Substitutions in a nanobody against a Legionella Sel1 repeat family protein

The target, a Sel1 repeat family protein from Legionella: MNKKICLLFSAITLISINQNTNSAYLPCSMQPQKLKERSLELKKLADQDQEDRKASNIPPEEWSKISKRDAKRRKRVGEIFGEGCFHVGQDYDHAALIYQHGDTPDHFYQAFIWALKASELGVVDAKQFSALAIDRYLNSIGKKQLFGSQAMKFNGCFCMVPVEPTFPDATRQNYAGFSLIDKYNWIASLNENKNCSNTECDLNLLDSPQGTIPGFW

The starting nanobody, numbered sequentially along its chain: QVQLVESGGGLVQAGGSLRLSCAASGFIDNVWRMEWYRQAPGKEREGLAYILSAGHGTRYADSVKGRFTISRDNAKNTVYLQMNSLKPEDTAVYYCNVIVPNNDWFYESYWGQGTQVTVSA

Structure prediction before any mutation:
Amino acid sequence: MNKKICLLFSAITLISINQNTNSAYLPCSMQPQKLKERSLELKKLADQDQEDRKASNIPPEEWSKISKRDAKRRKRVGEIFGEGCFHVGQDYDHAALIYQHGDTPDHFYQAFIWALKASELGVVDAKQFSALAIDRYLNSIGKKQLFGSQAMKFNGCFCMVPVEPTFPDATRQNYAGFSLIDKYNWIASLNENKNCSNTECDLNLLDSPQGTIPGFW
Amino acid sequence: QVQLVESGGGLVQAGGSLRLSCAASGFIDNVWRMEWYRQAPGKEREGLAYILSAGHGTRYADSVKGRFTISRDNAKNTVYLQMNSLKPEDTAVYYCNVIVPNNDWFYESYWGQGTQVTVSA
Repeated sequence: MNKKICLLFSAITLISINQNTNSAYLPCSMQPQKLKERSLELKKLADQDQEDRKASNIPPEEWSKISKRDAKRRKRVGEIFGEGCFHVGQDYDHAALIYQHGDTPDHFYQAFIWALKASELGVVDAKQFSALAIDRYLNSIGKKQLFGSQAMKFNGCFCMVPVEPTFPDATRQNYAGFSLIDKYNWIASLNENKNCSNTECDLNLLDSPQGTIPGFW
Repeated sequence: QVQLVESGGGLVQAGGSLRLSCAASGFIDNVWRMEWYRQAPGKEREGLAYILSAGHGTRYADSVKGRFTISRDNAKNTVYLQMNSLKPEDTAVYYCNVIVPNNDWFYESYWGQGTQVTVSA
């Protein structure tokens, strides 16, 4: 081929590539700067989520505002995921945190899936966080939790949300890094120096029979 | 703080009906669960019904199934207990309970002060 023909072909290709590389339709995996920006944005959304929850006594009007911000953050996380911009474990971890503060079972189950993915990608404590997410999912559908990760606060006292009695404690320890006794000790420490009479919540939750969550028991 | 006020209690004859209301003061968008309980003198507290706020349905204790109906009006932040075919054994103080997610590790539970229901023979 003549060098002039190759250069003309290369110039046309470069012009077409340049027109396409400015397109918002390119996959995020082909846009390294966008990948970096989206990871920073996910971290910023997670930081905002945690900042909203810093105060120890949040009034109902503020909770209403936080709930609306949470919904906007979840929508933005979904858009970033739809672009294909999740690429490191921290992206999944931040997204899982934002979805853990959802208001439907689908949000909590998504948080569980993304926490598992973050753990696969080497994020420290993400496996334990996935246990928090699946417990919240089960509670949101009226079922007992598996790991004992969820407590309930009433009048400054804490109690254990009912735990599935058939779930093996060895599985809790091996998967999440804590036993049910560890979680009761945690509740006892939260109640230390308080006149708290019950460590069991009076909640009517249904059993989660063996095999309710595939791959756990 | 969420404050719950029950109303609609009173004296009714057997076979009658009452509608209890539980109004939440303050705005509660992210409620996990709303419940009705009752406690008769000298008896333990009994869970009657609950409704999950995200559209996951309702549940009833066997003692009230078919006679009582729980419902919610999100625009008014109010939960209802429609009680039909009342019996003298339904005489109790009726309590509303609302449970909200607080953070990653806790739910927070709020209780009303209760409303008296008395069913005469």

All structures and outcomes here were computed, and none was measured.

The first mutant combined Asp29→Phe, Asp104→Leu and Glu108→Asp in the binder. Asp104, in CDR3, had hydrogen-bonded to target His101 and Gln150, while Asp29 and Glu108 only grazed target Ser67 and Lys153. With these substitutions, engagement was predicted to be severely impaired, so the starting nanobody remained the working design. No reliable complex emerged. Leucine cannot make a side-chain hydrogen bond to target His101, which was one possible cause.

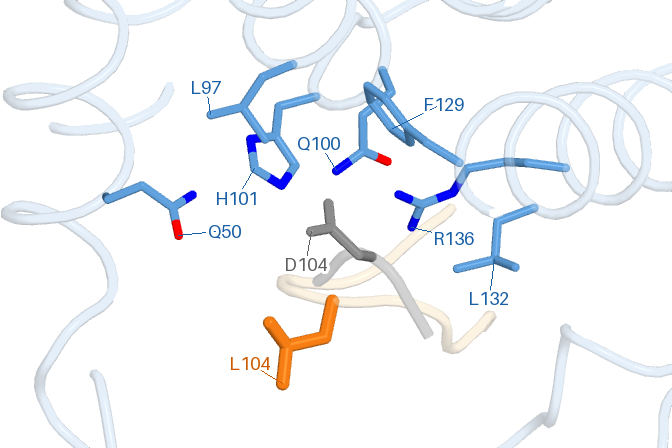
Binder Asp104→Leu near target Gln100, His101 and Arg136, with the old side chain gray, the new one orange and target residues blue. Dashes in these pictures mark polar contacts in a single prediction; the discussion ignores those that don't recur across predictions.

The next mutant carried Asn30→Thr, Leu52→Ile and Phe106→Lys. Binder Asn30 had made little contact, Leu52 rested on target Ile141, and Phe106 lay against target Ala151, Phe158, Trp186 and Leu190. Set against the working design, its computed binding was far inferior, and it was dropped. Its placement was uncertain, but a charged lysine would plausibly suit that hydrophobic patch poorly.

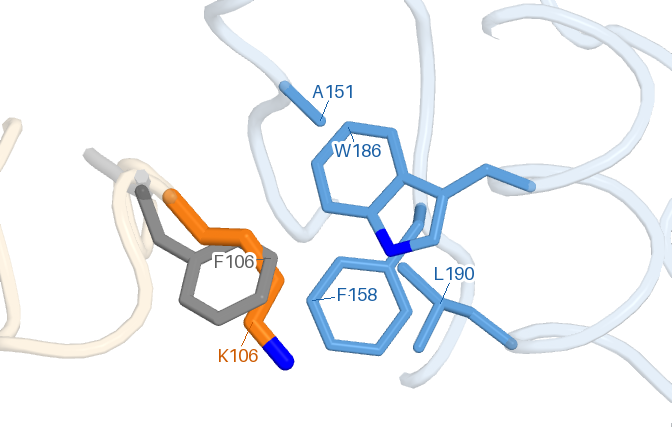
Binder Phe106→Lys with target Ala151, Phe158, Trp186 and Leu190.

Asn102→His changed a CDR3 residue that brushed target Arg53 and Trp63. Following this substitution, the target was expected to be bound about as well as before, and the working design stayed unchanged. The histidine ring settled against target Trp63, apparently adding too little to matter.

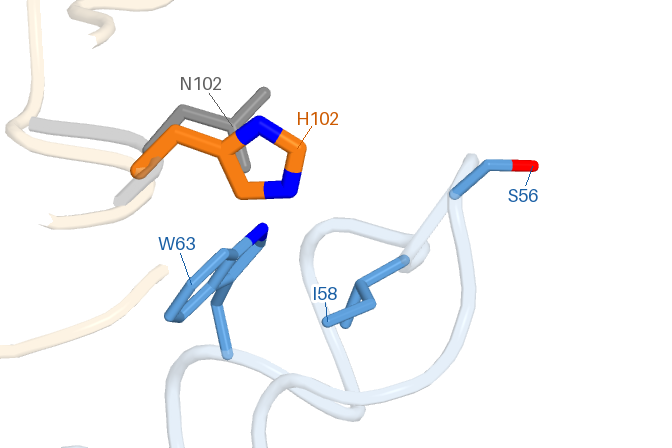
Binder Asn102→His with target Ser56, Ile58 and Trp63.

Phe27→Gln came with Tyr107→Met. Binder Phe27 had skimmed target Pro60, whereas Tyr107 hydrogen-bonded to target Asn139 and lay against Gln150, Met152 and Val161. In silico, the pair lowered affinity and was discarded. Gln27 leaned on target Pro60. Met107 kept the backbone hydrogen bonds to target Ala151 and Lys153, but its side chain met only Asn139, suggesting that the tyrosine's ring and hydroxyl were missed.

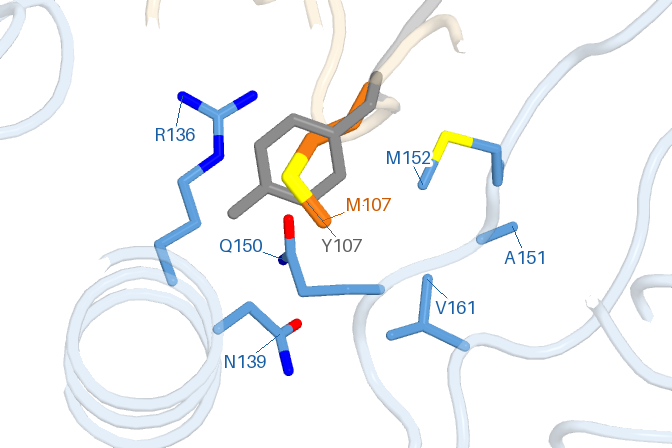
Binder Tyr107→Met with target Asn139, Gln150, Met152 and Val161.

Leu52→Arg, Ile99→Val and Trp105→Thr altered three hydrophobic binder residues. Leu52 had touched target Ile141, Ile99 target Met152, and Trp105 target Leu132 and Trp186. This mutant was modelled to bind far worse and was set aside. It found no dependable position. Threonine could hardly cover the surface that tryptophan had, although the other substitutions may have contributed.

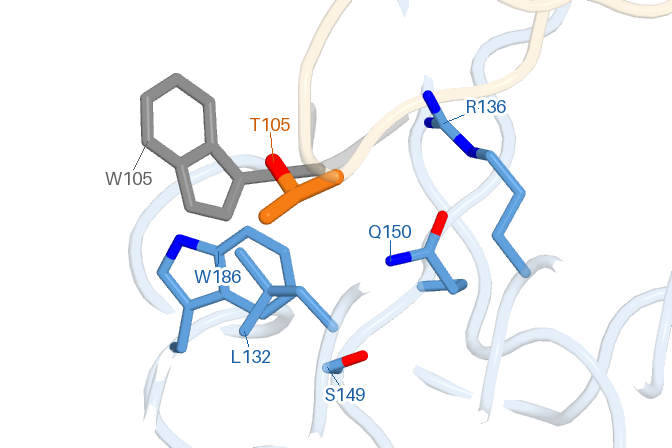
Binder Trp105→Thr with target Leu132, Ser149 and Trp186.

Another mutant joined Asp29→Phe, Pro101→Arg and Phe106→Leu. Binder Asp29 and Pro101 had just reached target Ser67 and Arg136, while Phe106 occupied the hydrophobic patch. When the binder took on all three, predicted engagement was badly impaired, and none was kept. Without a trustworthy structure, repulsion between the new arginine and target Arg136 remained only a guess.

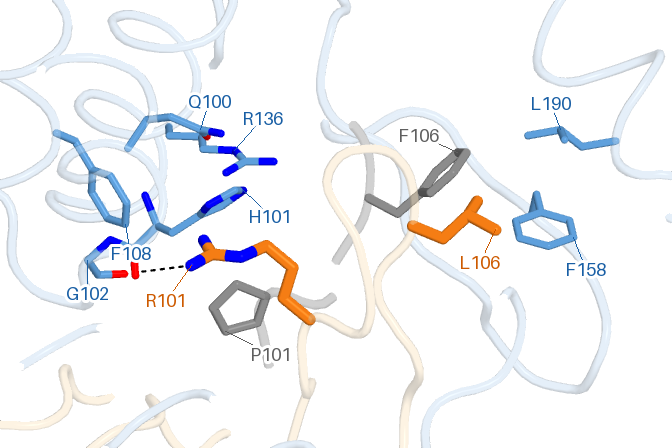
Binder Phe106→Leu and Pro101→Arg with target Phe108, Arg136, Phe158 and Leu190.

Asp29→Ser, Asn102→His and Asn103→Asp followed. The binder's old residues at 29 and 102 had made only glancing contacts, and the backbone of Asn103 bonded to target Arg136. Predicted binding proved superior, and this mutant became the working design. Ser29 hydrogen-bonded to target Ser67, His102 touched only lightly, and binder Asp103 retained the backbone bond. Since His102 alone had been neutral, the serine's bond was a plausible contributor, though it was never isolated.

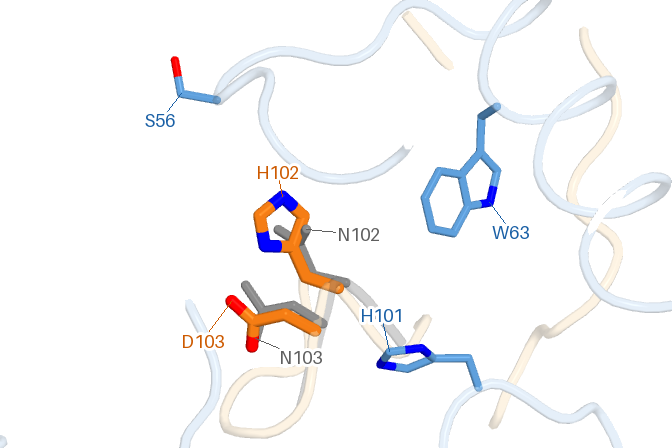
Binder Asn102→His and Asn103→Asp with target Ser56, Trp63 and His101.

Next came Ser29→Glu, Tyr50→Asp and Phe106→Gln. Binder Ser29 had bonded to target Ser67 and Tyr50 to the backbone of target Asn204, with Phe106 still on its patch. Afterward, the target was predicted to be bound about as well as by the working design, which was retained. Both hydrogen bonds disappeared, while Gln106 touched target Phe158 and bonded through its backbone to Arg136. New bonds elsewhere, including binder Arg59 to target Gly142, may have compensated. An aromatic ring at 106 was apparently not essential.

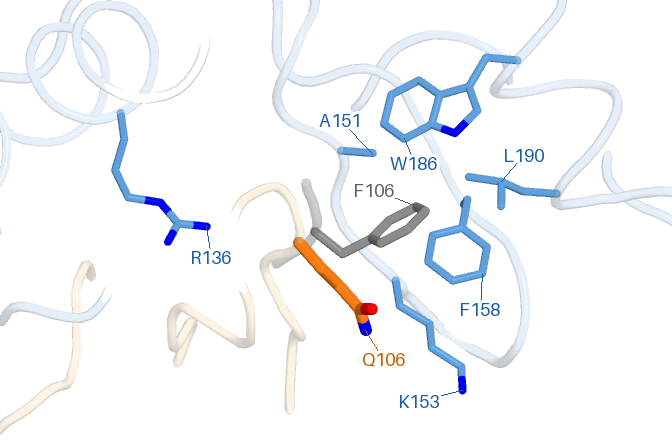
Binder Phe106→Gln with target Arg136, Phe158, Trp186 and Leu190.

Ile99→Thr replaced a CDR3 side chain resting on target Met152. In silico, it raised affinity and was carried forward. The smaller, more polar threonine scarcely reached that methionine, binder Trp111 gained a hydrogen bond to target Asn155, and Tyr107 lost its packing against target Asn139. The local contacts did not explain the gain.

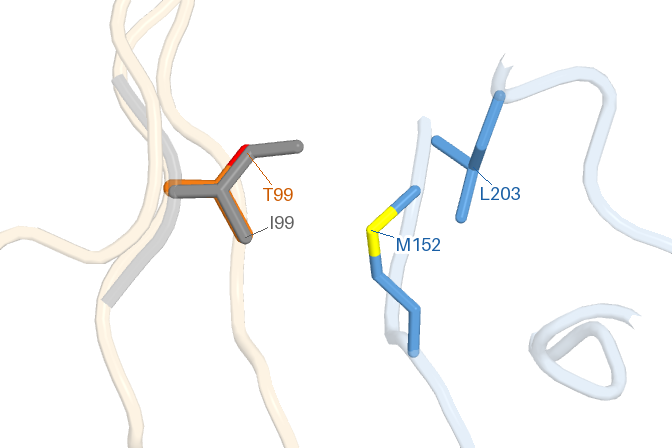
Binder Ile99→Thr with target Met152 and Leu203.

Leu52→Thr, Asp103→Asn and Tyr107→Asp were then combined. Binder Leu52 had contacted target Ile141, the backbone at 103 target Arg136, and Tyr107 target Asn139, Gln150, Met152 and Val161. The modelled interface bound far worse, and the mutant was rejected. Thr52 moved to target Thr104, and Asn103 kept its bond. Asp107 formed a salt bridge with target Arg136, which seemingly could not replace the tyrosine's broad packing.

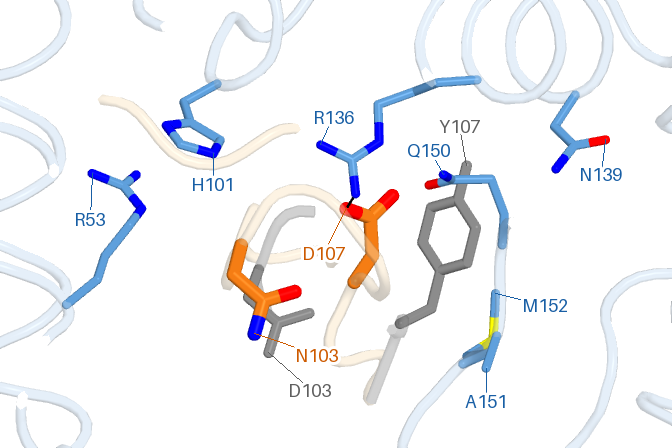
Binder Tyr107→Asp and Asp103→Asn with target Arg136, Asn139 and Met152.

Phe106→Leu and Tyr107→Leu exchanged the binder's neighbouring rings, one on the patch around target Phe158 and the other spanning target Asn139, Met152 and Val161. With both leucines, engagement was expected to be impaired, so neither was adopted. Their packing shrank to target Phe158 and Met152, respectively. Given the earlier tolerance of glutamine at 106, losing the tyrosine seemed the likelier cause.

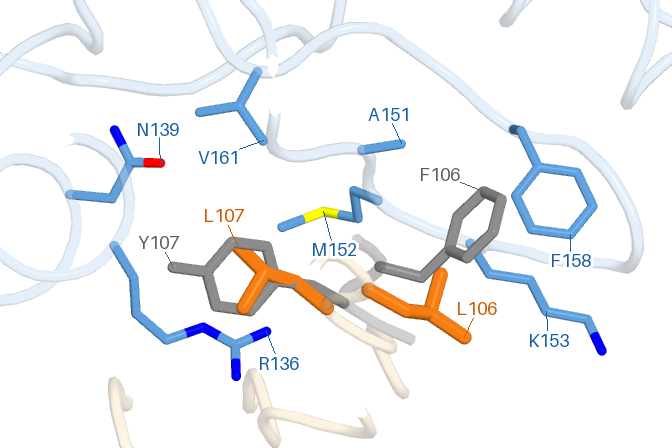
Binder Phe106→Leu and Tyr107→Leu with target Asn139, Met152 and Phe158.

Asn97→Leu changed a residue at the base of CDR3 that lightly touched target Phe154. Compared with the working design, its computed binding was essentially indistinguishable, and it was not kept. Leucine nestled against that ring, a reasonable hydrophobic match that brought no evident benefit.

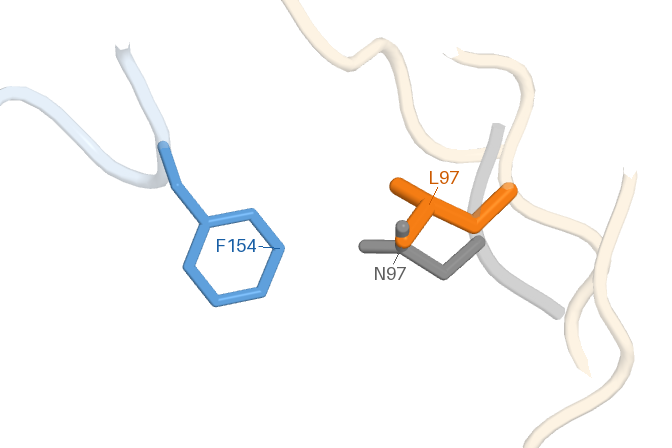
Binder Asn97→Leu with target Phe154.

Thr99→Asn was paired with Tyr107→Met. Both binder residues had bordered target Met152, the threonine loosely and the tyrosine closely. Following these substitutions, the target was predicted to be bound far worse, and the working design stood. No convincing complex formed. The drop exceeded that of the earlier Met107 mutant, so Asn99 may have added to the cost, although the backgrounds differed.

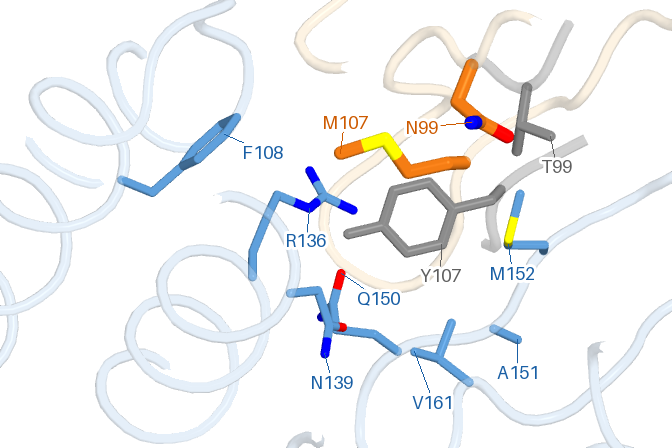
Binder Thr99→Asn and Tyr107→Met with target Asn139, Met152 and Val161.

Pro101→Tyr and Asp104→Glu both lay in CDR3. Pro101 had hardly reached target Arg136, while Asp104 bonded to target His101, Arg136 and Gln150 and touched Phe129. In silico, the pair raised affinity and entered the working design. Tyr101 lay against target Phe108 and Arg136, and Glu104 kept the bonds to target His101 and Gln150 while meeting Leu132. An aromatic ring suits both a phenyl group and arginine's flat, charged end, so the tyrosine may have helped, though it was not tested alone.

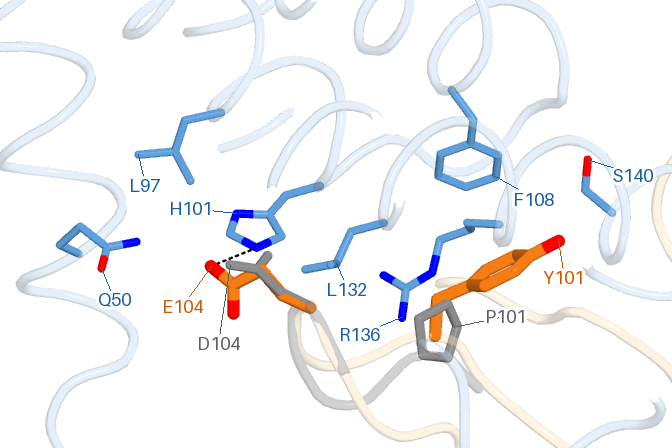
Binder Pro101→Tyr and Asp104→Glu with target His101, Phe108, Leu132 and Arg136.

Asn30→Gly, Tyr101→Asp and Asp103→Glu came next in the binder. Asn30 had bonded to target Ser67 and touched the target's own Asp103, Tyr101 covered target Phe108 and Arg136, and the binder's backbone at 103 bonded to that arginine. This mutant was computed to bind worse and was dropped. The nanobody shifted, and Gly30 made no lasting contact. Asp101 and Glu103 formed salt bridges with target Arg136 and Arg53, but Glu103 also approached target Asp70. Lost packing and charge repulsion probably outweighed the bridges.

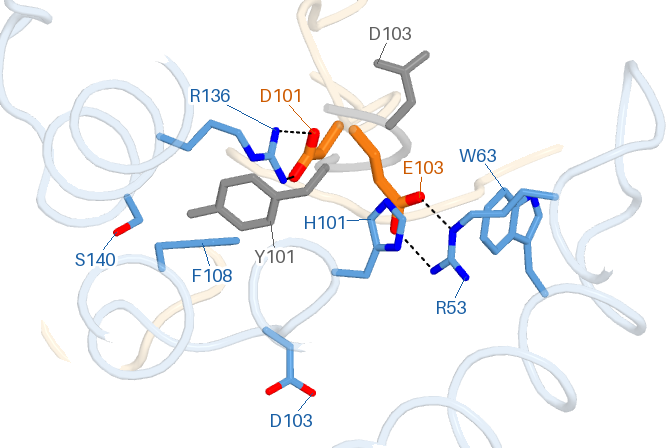
Binder Tyr101→Asp and Asp103→Glu with target Arg53, Phe108 and Arg136.

Tyr107→Asn was tried alone. The binder's tyrosine had hydrogen-bonded to target Asn139 and Gln150 and packed against both, as well as Met152 and Val161. With asparagine there, predicted engagement was severely impaired, so tyrosine stayed. Backbone pairing with target Ala151 and Lys153 survived, and Asn107 added a bond to the Ala151 backbone, but the old side-chain contacts vanished. This single substitution was the clearest sign that backbone pairing was insufficient here.

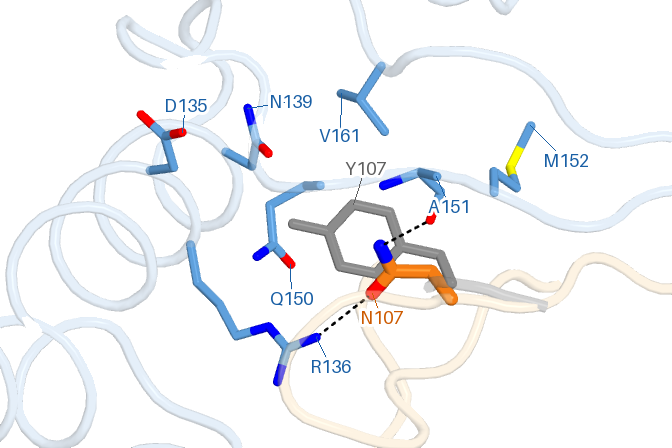
Binder Tyr107→Asn with target Asn139, Gln150, Ala151, Met152 and Val161.

Asp103→Asn and Glu104→Asp restored two starting binder residues alongside Ser109→Gln. Binder Asp103 had bonded to target Arg136, Glu104 to target His101 and Gln150, and the Ser109 backbone to target Lys153. Set against the working design, the mutant showed superior predicted binding and replaced it. Asn103 and Asp104 preserved their positions' bonds, with Asp104 adding a backbone bond to target Arg136. Gln109 traded its backbone bond for packing against target Met152, which binder Trp32 now also touched. Fuller coverage of that methionine may have helped, but no substitution could be credited separately.

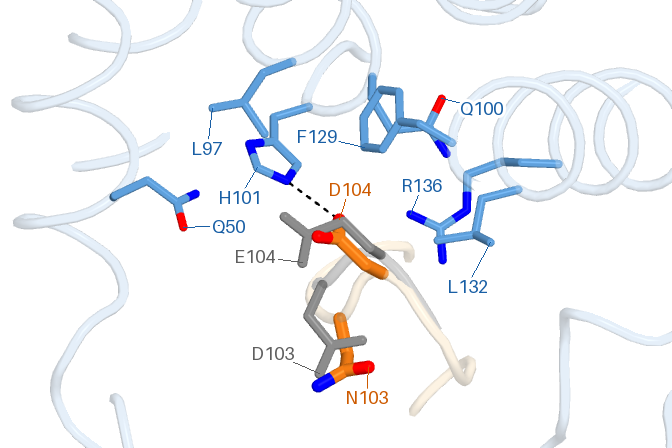
Binder Asp103→Asn and Glu104→Asp with target His101, Leu132 and Arg136.

That mutant was the best overall and was predicted to bind far better than the start. It carried Asp29→Ser, Ile99→Thr, Pro101→Tyr, Asn102→His and Ser109→Gln.

Its sequence: QVQLVESGGGLVQAGGSLRLSCAASGFISNVWRMEWYRQAPGKEREGLAYILSAGHGTRYADSVKGRFTISRDNAKNTVYLQMNSLKPEDTAVYYCNVTVYHNDWFYEQYWGQGTQVTVSA

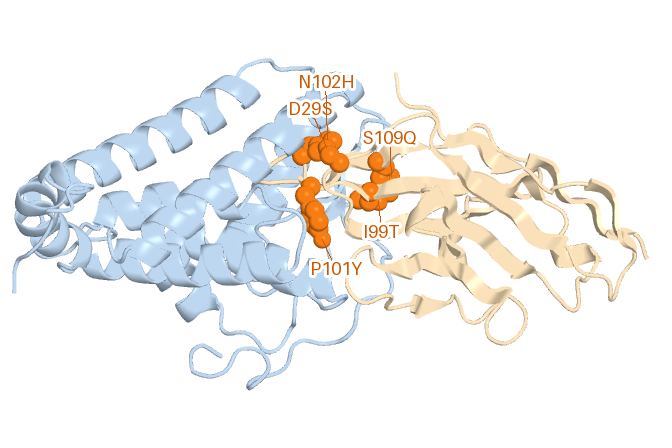
The final complex, with the target pale blue, the binder pale orange and side chains that differ from the start as orange spheres.

The predictions favored a binder whose CDR3 paired its backbone with target Ala151 and Lys153 and, above all, kept tyrosine at 107 for both packing and hydrogen bonding. They also favored threonine over isoleucine at 99. Less directly, combined substitutions supported tryptophan at 105 against target Leu132 and Trp186, an aromatic ring at 101 against target Phe108 and Arg136, an acidic residue at 104 bonding to target His101, and glutamine at 109 beside target Met152. Position 106 accepted phenylalanine or, in one combination, glutamine. Outside CDR3, binder Trp32, Arg33, Tyr50, Leu52 and Arg59 supplied contacts around target Asn139, Ile141, Leu203 and Asn204. The predictions disfavored every mutant that replaced Tyr107, as well as those with a charge at 101, leucine at 104, threonine at 105, or lysine or leucine at 106. New salt bridges to target Arg136 did not rescue mutants that gave up aromatic packing.